Biochemist: The target is an archaeal putative ribosomal RNA large subunit methyltransferase H: MYMGRIIVHLHGRPSDKKMAGLIEDYSSRLKSKVKIEIHNSKLSTEDYISKLPENTILLDEGGEMMSSFEFSKRFEEWVIQTEDTNLAIGPADGFSKGHNHRTISLSPMTFPHELAAVMLIEQLYRSYEISRGSSYHRA

The starting minibinder is: SSSSSSSSEVEELEEEIEEVKDKTMKTVRKMTDLMDELKEKLKESGKNAKKLRKKYRKKLNKDMKKVLKYMDEVMKLKEKLEKAKKKQ

The predicted pose of the binder on its target:
């Protein structure tokens, strides 16, 4: 039976090599559960959104705020469904209004979009480790 | 220094890189934990929200500096590793 992947969409490759390296390190540890999809950095925000699957959840500071625990419960739902789950990090200037996508937030404060991508993939890694009974989240 | 010294150096560098990556990942986890803490404290304190955000921004910035420092170290170690491999 096919089990859906979690697809993380980025607007362009991270320009900071340190952030790109962190994302790669986490991604390698997540193996087949999470895929990174990098879009052309020259896409306008509107064009980037238009290329995303209709059911994509956007990470936006004004979205539904969740803790790591709440995120891990969503993760459990995503990994047992047959459909792919799509999560998108916005361009540097964020997502414009006027879209019909669901939005979530992992932080009550703002920070650079490349760090947001690192924090998202850390949350995915933490959720994966919790789901398999690892001690990662307790260390 | 001999080729056996280079082989031992490669193994030591690979181990050191993984240790620094682990420290980096633990620090990113602390940053995410800080956001969970701030979320909970904001629920409890409407009067002090600005002060709380300022306090947590300082904590986040401190951890961010550590992450960047660790990743610089990883990059330097990878350069040393590549040089050590060429000696083999």
């Amino acid at each position: 039976m096919y089990m859906g992947r979690i697809i993380v969409h980025l607007h362009g490759r991270p320009s900071d090599k340190k952030m790109a390296g962190l994302i790669e390190d986490y991604s390698s540890r997540l193996k087949s559960k999470v895929k990174i999809e990098i879009h052309n950095s020259k896409l306008s925000t509107e064009d980037y959104i238009s290329k995303l699957p209709e059911n994509t959840i956007l990470l936006d500071e004004g979205g539904e705020m969740m803790s790591s625990f709440e995120f891990s419960k969503r993760f459990e739902e995503w990994v047992i469904q047959t459909e792919d789950t799509n999560l998108a990090i916005g361009p540097a200037d964020g997502f414009s209004k006027g879209h019909n996508h669901r939005t979530i937030s992992l932080s009550p404060m703002t920070f650079p979009h490349e760090l947001a991508a690192v924090m998202l993939i850390e949350q995915l890694y933490r959720s994966y480790e919790i789901s398999r009974g690892s001690s990662y989240h307790r260390a | 220094s001999s080729s056996s010294s280079s082989s031992s150096e490669v193994e030591e560098l690979e181990e050191e890189i993984e240790e620094v990556k682990d420290k980096t990942m633990k620090t990113v986890r602390k940053m995410t934990d800080l956001m969970d803490e701030l979320k909970e404290k904001l629920k409890e304190s409407g009067k002090n929200a600005k002060k709380l955000r300022k306090k947590y921004r300082k904590k986040l910035n401190k951890d961010m500096k550590k992450v960047l420092k660790y990743m610089d170290e990883v990059m330097k170690l990878k350069e040393k590793l590549e040089k050590a491999k060429k000696k083999q």

Structural biologist: Every structure and binding effect here is computed, with nothing measured.

Biochemist: What do R29V and D72L do to the starting template?

Structural biologist: They are predicted to weaken binding greatly. In the binder's first helix, R29 packs against target R126, Y136 and A139 and hydrogen-bonds to the backbone of the latter two. Valine keeps only the Y136 packing and a backbone hydrogen bond to R126. In the second helix, L72 gives up a salt bridge to target K18. Either loss could matter.

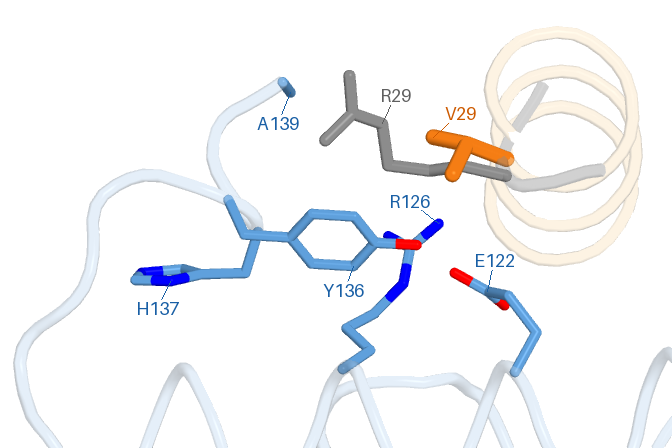
Binder R29V beside target R126, Y136 and A139, with the old side chain gray, the new one orange and target residues blue. In every panel, a dashed line is a polar contact in that particular model; some don't hold up in repeat predictions, and the text doesn't count them.

Biochemist: How about L68W with M75K?

Structural biologist: That design ranks far lower. These second-helix residues originally touch target K18 and K17, respectively. Tryptophan adds bulk and lysine brings positive charge toward target lysines, but without a reliable pose those explanations are guesses.

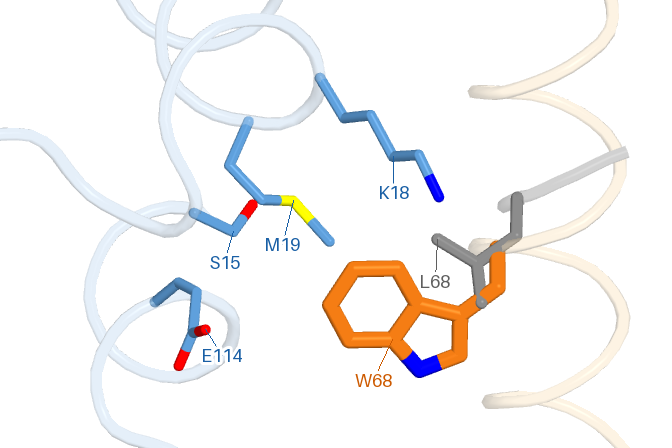
Binder L68W near target K18 and M19.

Biochemist: And K21H, M31Y and D33E, in the first helix?

Structural biologist: The result is a much poorer predicted binder. H21 trades a salt bridge with target D25 for hydrogen bonds to target D25 and R29, while Y31 shifts from target L115 to M119. E33 keeps its charge but loses the salt bridge to target R126, perhaps because the longer side chain fits badly.

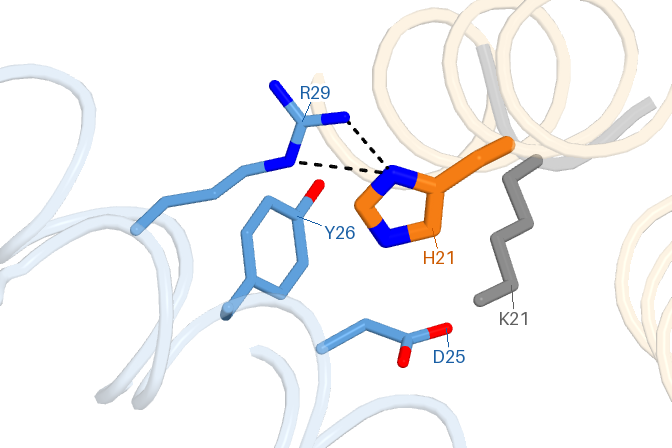
Binder K21H with target D25, Y26 and R29.

Biochemist: What happens with L38K and D72E?

Structural biologist: They are predicted to destabilize the complex severely. Binder L38 lies against target P108, a nonpolar contact that lysine may suit poorly, and D72E lengthens the partner of target K18. The modelled pose is too uncertain to show new contacts.

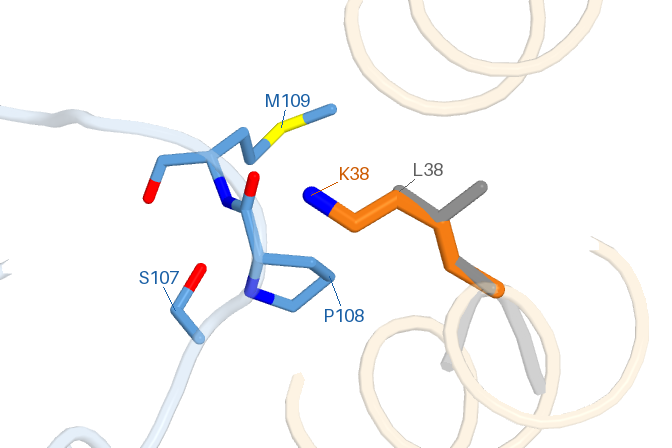
Binder L38K, laid onto the template's pose, near target S107, P108 and M109.

Biochemist: What about M64I, L68V and M71L, in the second helix?

Structural biologist: This design ranks higher and becomes the template. I64 keeps target L115 but releases M19, and V68 no longer holds target K18. L71 exchanges target G21 for M19 while retaining K18 and L22. Branched side chains, less flexible than methionine, may suit this largely nonpolar patch, though no edit can be credited alone.

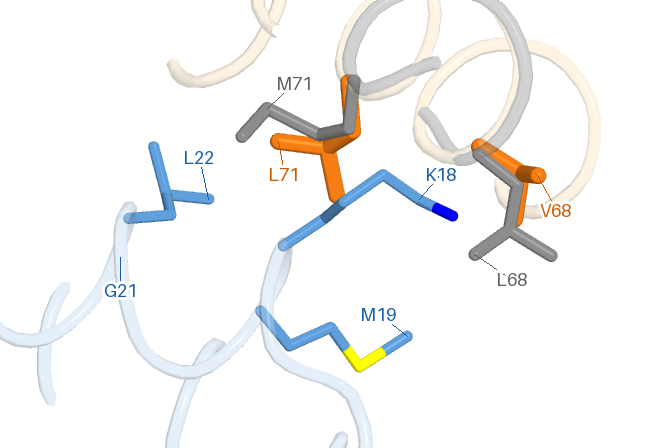
Binder M71L and L68V with target K18, M19 and L22.

Biochemist: How do K39S and L42D compare with that?

Structural biologist: Predicted binding is essentially unchanged, so the template stays. S39 still touches target M65 but loses the hydrogen bond to its backbone and the salt bridge to target E70. D42 hardly reaches target P108, where leucine rested. These contacts late in the first helix seem dispensable.

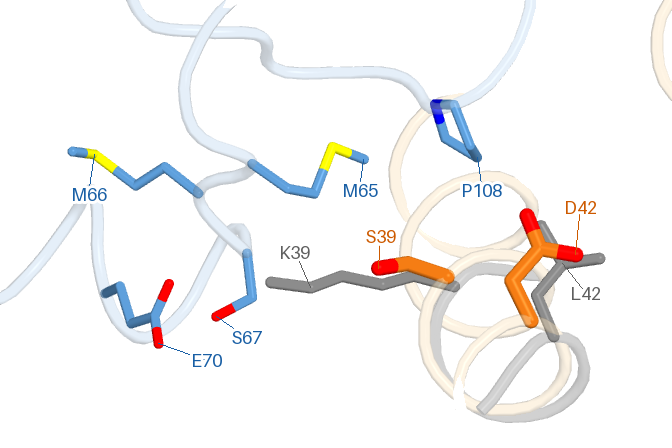
Binder K39S and L42D near target M65, E70 and P108.

Biochemist: And T24Q, M25I and R57Q?

Structural biologist: Together they are computed to be highly unfavorable. Q24 still meets target L22, but I25 loses target L22 and E122 while picking up target R29. In the second helix, Q57 hydrogen-bonds to target T110 yet lacks arginine's packing against M109. Shorter side chains at 25 and 57 may cover the surface less well.

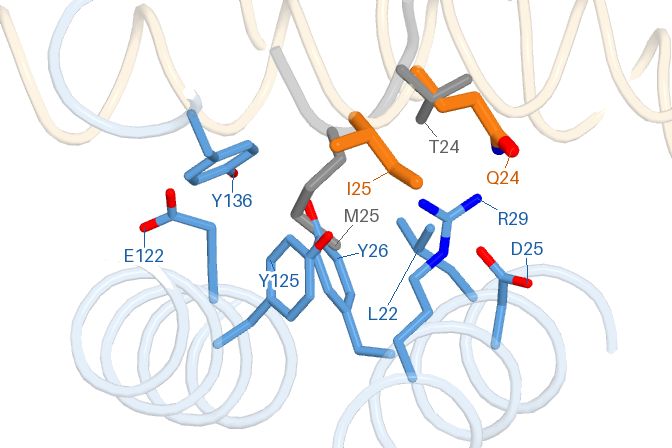
Binder M25I and T24Q near target L22, Y26, R29 and E122.

Biochemist: What comes of R29H, K39M and L60A?

Structural biologist: The design ranks about level with the template. H29 preserves packing on target E122, R126, Y136 and A139 and adds H137. M39 exchanges its polar bonds for broader contact with the target loops around M65 and P108. Even the small A60 still touches target F111.

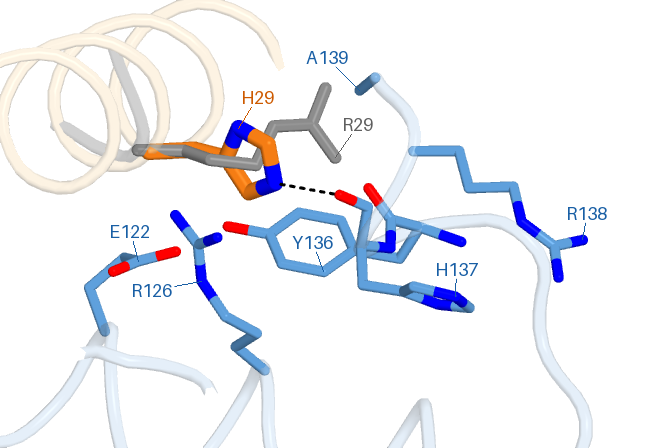
Binder R29H among target E122, R126, Y136 and H137.

Biochemist: And R29N with R53F?

Structural biologist: That pair is predicted to weaken binding. N29 hydrogen-bonds to target E122 but, like valine, no longer packs against R126 or A139. In the second helix, F53 rests on target P108 and M109 in place of arginine's hydrogen bond to the P108 backbone. Lost coverage at 29 is a plausible cause.

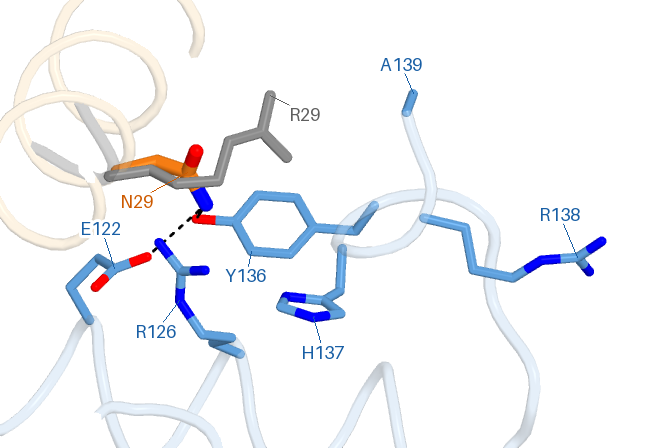
Binder R29N near target E122, R126 and Y136.

Biochemist: What about D36M and R53I?

Structural biologist: They are computed to be roughly neutral. In the first helix, M36 abandons aspartate's hydrogen bonds to target S68 and lies along target M65, M66 and S67. I53 makes no lasting contact, suggesting that the hydrogen bond to target P108 is not essential.

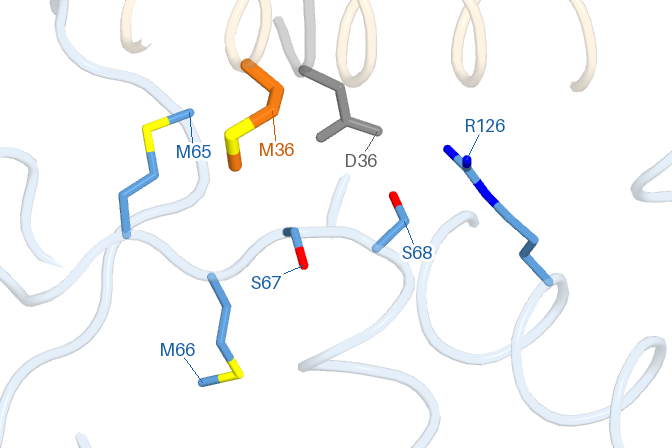
Binder D36M beside target M65, M66, S67 and S68.

Biochemist: And E18Q, D36L and L60V?

Structural biologist: They make a poorer predicted binder. Early in the first helix, Q18 reduces a salt bridge with target R29 to a hydrogen bond. L36 touches target M65 and S67, and V60 keeps target F111. Since the design with M36 also lacks the S68 bonds, their loss alone seems an unlikely explanation.

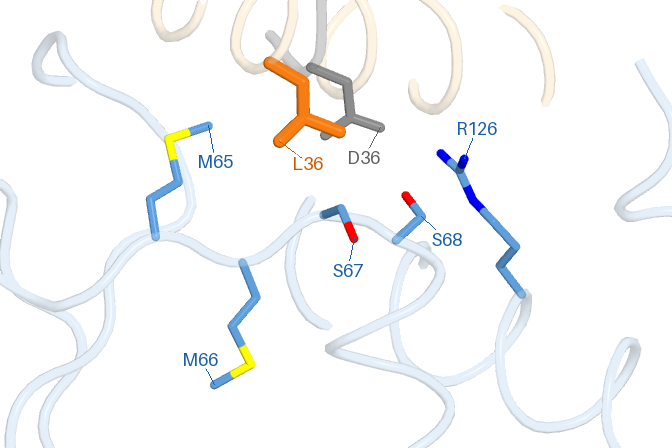
Binder D36L beside target M65, S67 and S68.

Biochemist: How does R29F with K39M fare?

Structural biologist: Its rank barely moves. F29 lacks arginine's hydrogen bonds to the backbone of target Y136 and A139, but packs against R126, Y136 and H137. M39 again spreads across the target loops. A ring seems an adequate substitute at 29.

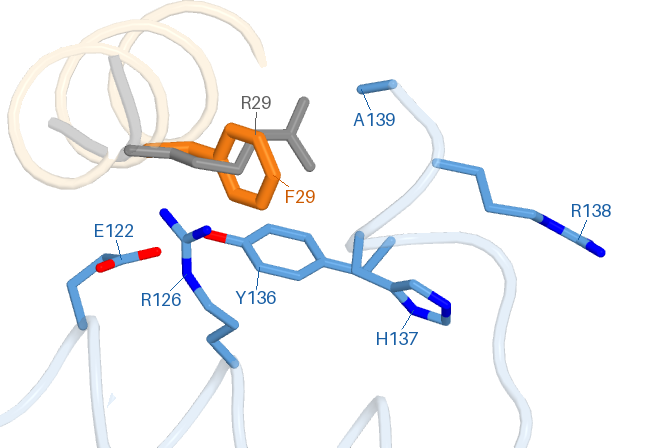
Binder R29F with target R126, Y136 and H137.

Biochemist: And T24L, R29V and R57Y?

Structural biologist: These are predicted to destabilize the complex greatly. They alter the residues facing target L22, R126 and M109, respectively, but no dependable pose emerges. Both designs with V29 fall far behind, which casts suspicion on valine without isolating it.

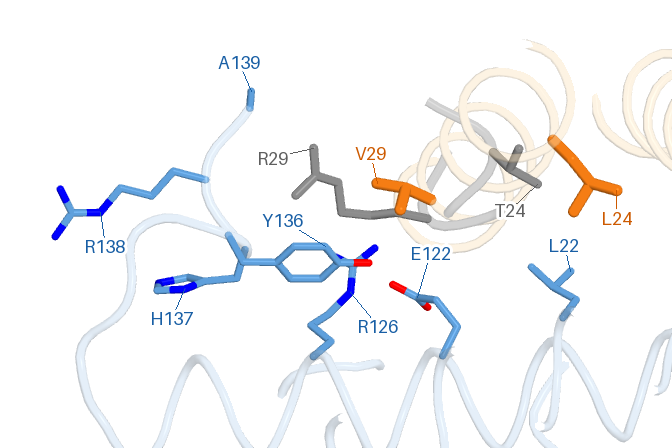
Binder R29V and T24L with target L22, R126 and Y136.

Biochemist: What do D33W and R57Q do?

Structural biologist: The design ranks lower. W33 reaches target R138 and A139 but cannot form aspartate's salt bridge to R126. Q57 again hydrogen-bonds to target T110 without packing on M109. The new contacts apparently do not repay the losses.

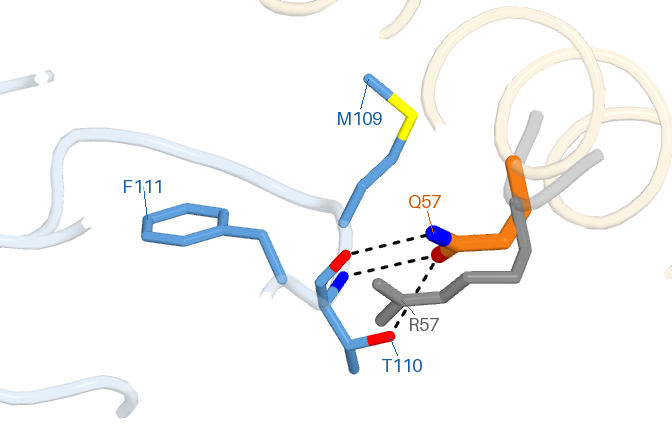
Binder R57Q beside target M109, T110 and F111.

Biochemist: And E18Y, D33E and R53A?

Structural biologist: That combination is computed to be unfavorable. Y18 and E33 lose the salt bridges to target R29 and R126, respectively, and A53 only grazes target M109 instead of bonding to P108. With I53 tolerated earlier, the salt bridges are the likelier cause.

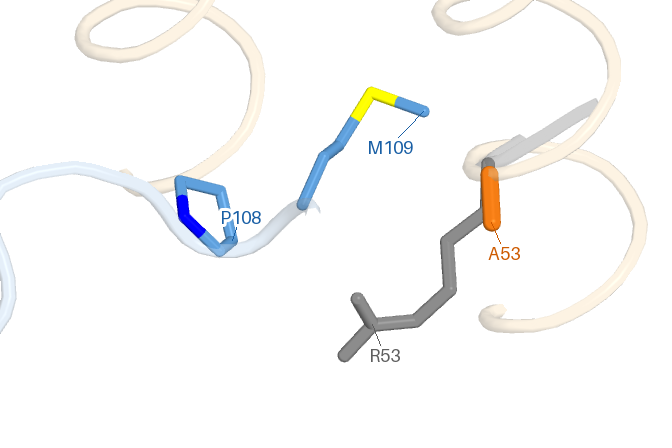
Binder R53A near target P108 and M109.

Biochemist: What about R29F with T32N?

Structural biologist: They are predicted to strengthen binding, and this becomes the template. F29 lies against target E122, R126, Y136 and H137. Binder T32 hydrogen-bonds to target E122; asparagine keeps that bond and adds others to Q123 and the M119 backbone. Since R29F with K39M is neutral, the amide's ability to donate and accept hydrogen bonds may drive the gain, though T32N is never tried alone.

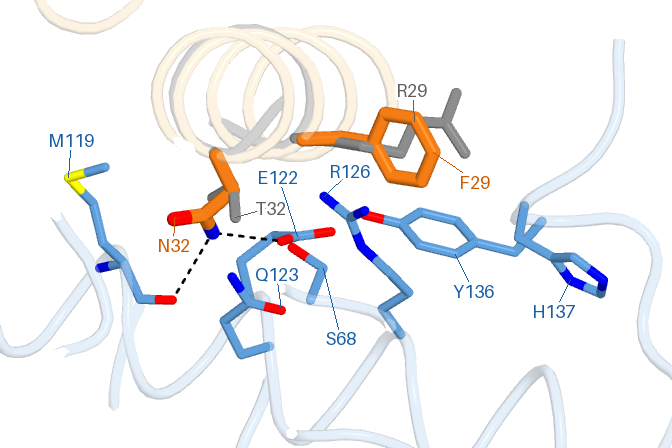
Binder R29F and T32N with target M119, E122, Q123, R126 and Y136.

Biochemist: From there, what do N32D and Y56V do?

Structural biologist: They give a far poorer predicted binder. D32 keeps the hydrogen bond to target Q123 but loses those to M119 and E122, and sets a negative charge beside that glutamate. In the second helix, V56 packs against target M109, which tyrosine only brushes. Repulsion at 32 is the likelier explanation.

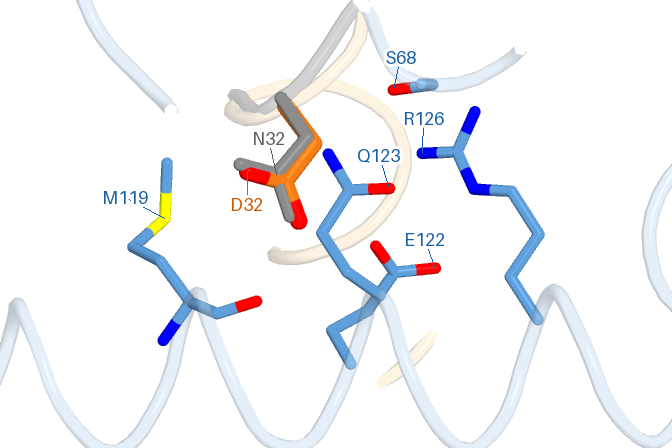
Binder N32D with target M119, E122 and Q123.

Biochemist: And S8P with K65A?

Structural biologist: Predicted binding stays about the same, and the template is retained. Neither binder position, one in each helix, makes steady contact with the target before or after.

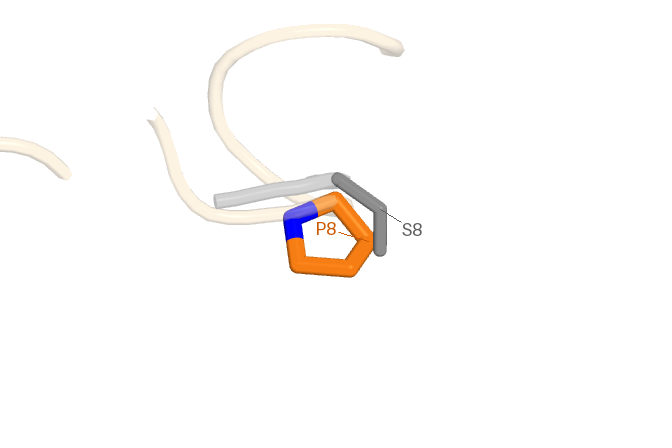
Binder S8P, with no target residue close enough to be drawn.

Biochemist: Which design is best overall?

Structural biologist: The one carrying R29F, T32N, M64I, L68V and M71L. It ranks far above the start and has a confidently predicted interface.

Its sequence is: SSSSSSSSEVEELEEEIEEVKDKTMKTVFKMNDLMDELKEKLKESGKNAKKLRKKYRKKLNKDIKKVVKYLDEVMKLKEKLEKAKKKQ

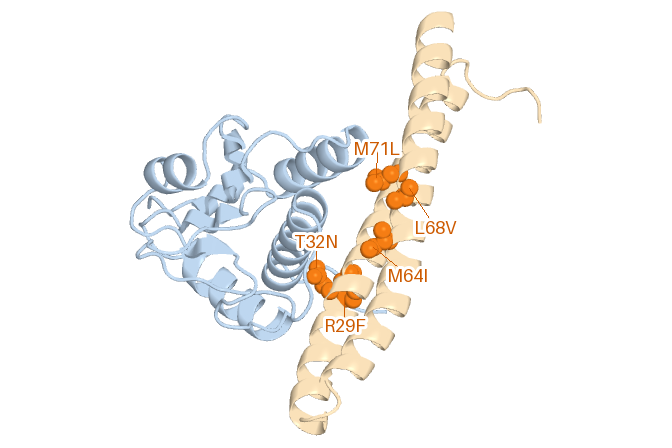
The final complex, with the target pale blue, the binder pale orange and side chains that differ from the start as orange spheres.

Biochemist: So what does this target want from a binder?

Structural biologist: The predictions favor a first helix with a neutral amide at 32, facing target M119, E122 and Q123, and a ring or arginine at 29, covering target R126 and Y136. They also favor keeping binder E18, K21, D33 and D72 paired with target R29, D25, R126 and K18, respectively.

Nonpolar side chains carry much of the rest. Binder M25, V28 and M31 cover target L22, Y26, L115, V118 and M119, while binder M35 and L38, along with the long arm of R57, meet the target's P108 loop. Binder I64 and L71 suit target L115, M19 and L22. Positions 39 and 42 look tolerant, and 36, 53 and 60 accept some replacements.

The predictions argue against an acid at 32, valine or asparagine at 29, replacing D33 even with glutamate, and probably lysine at 38 or tryptophan at 68. Because the edits come in groups, each of these preferences remains an inference.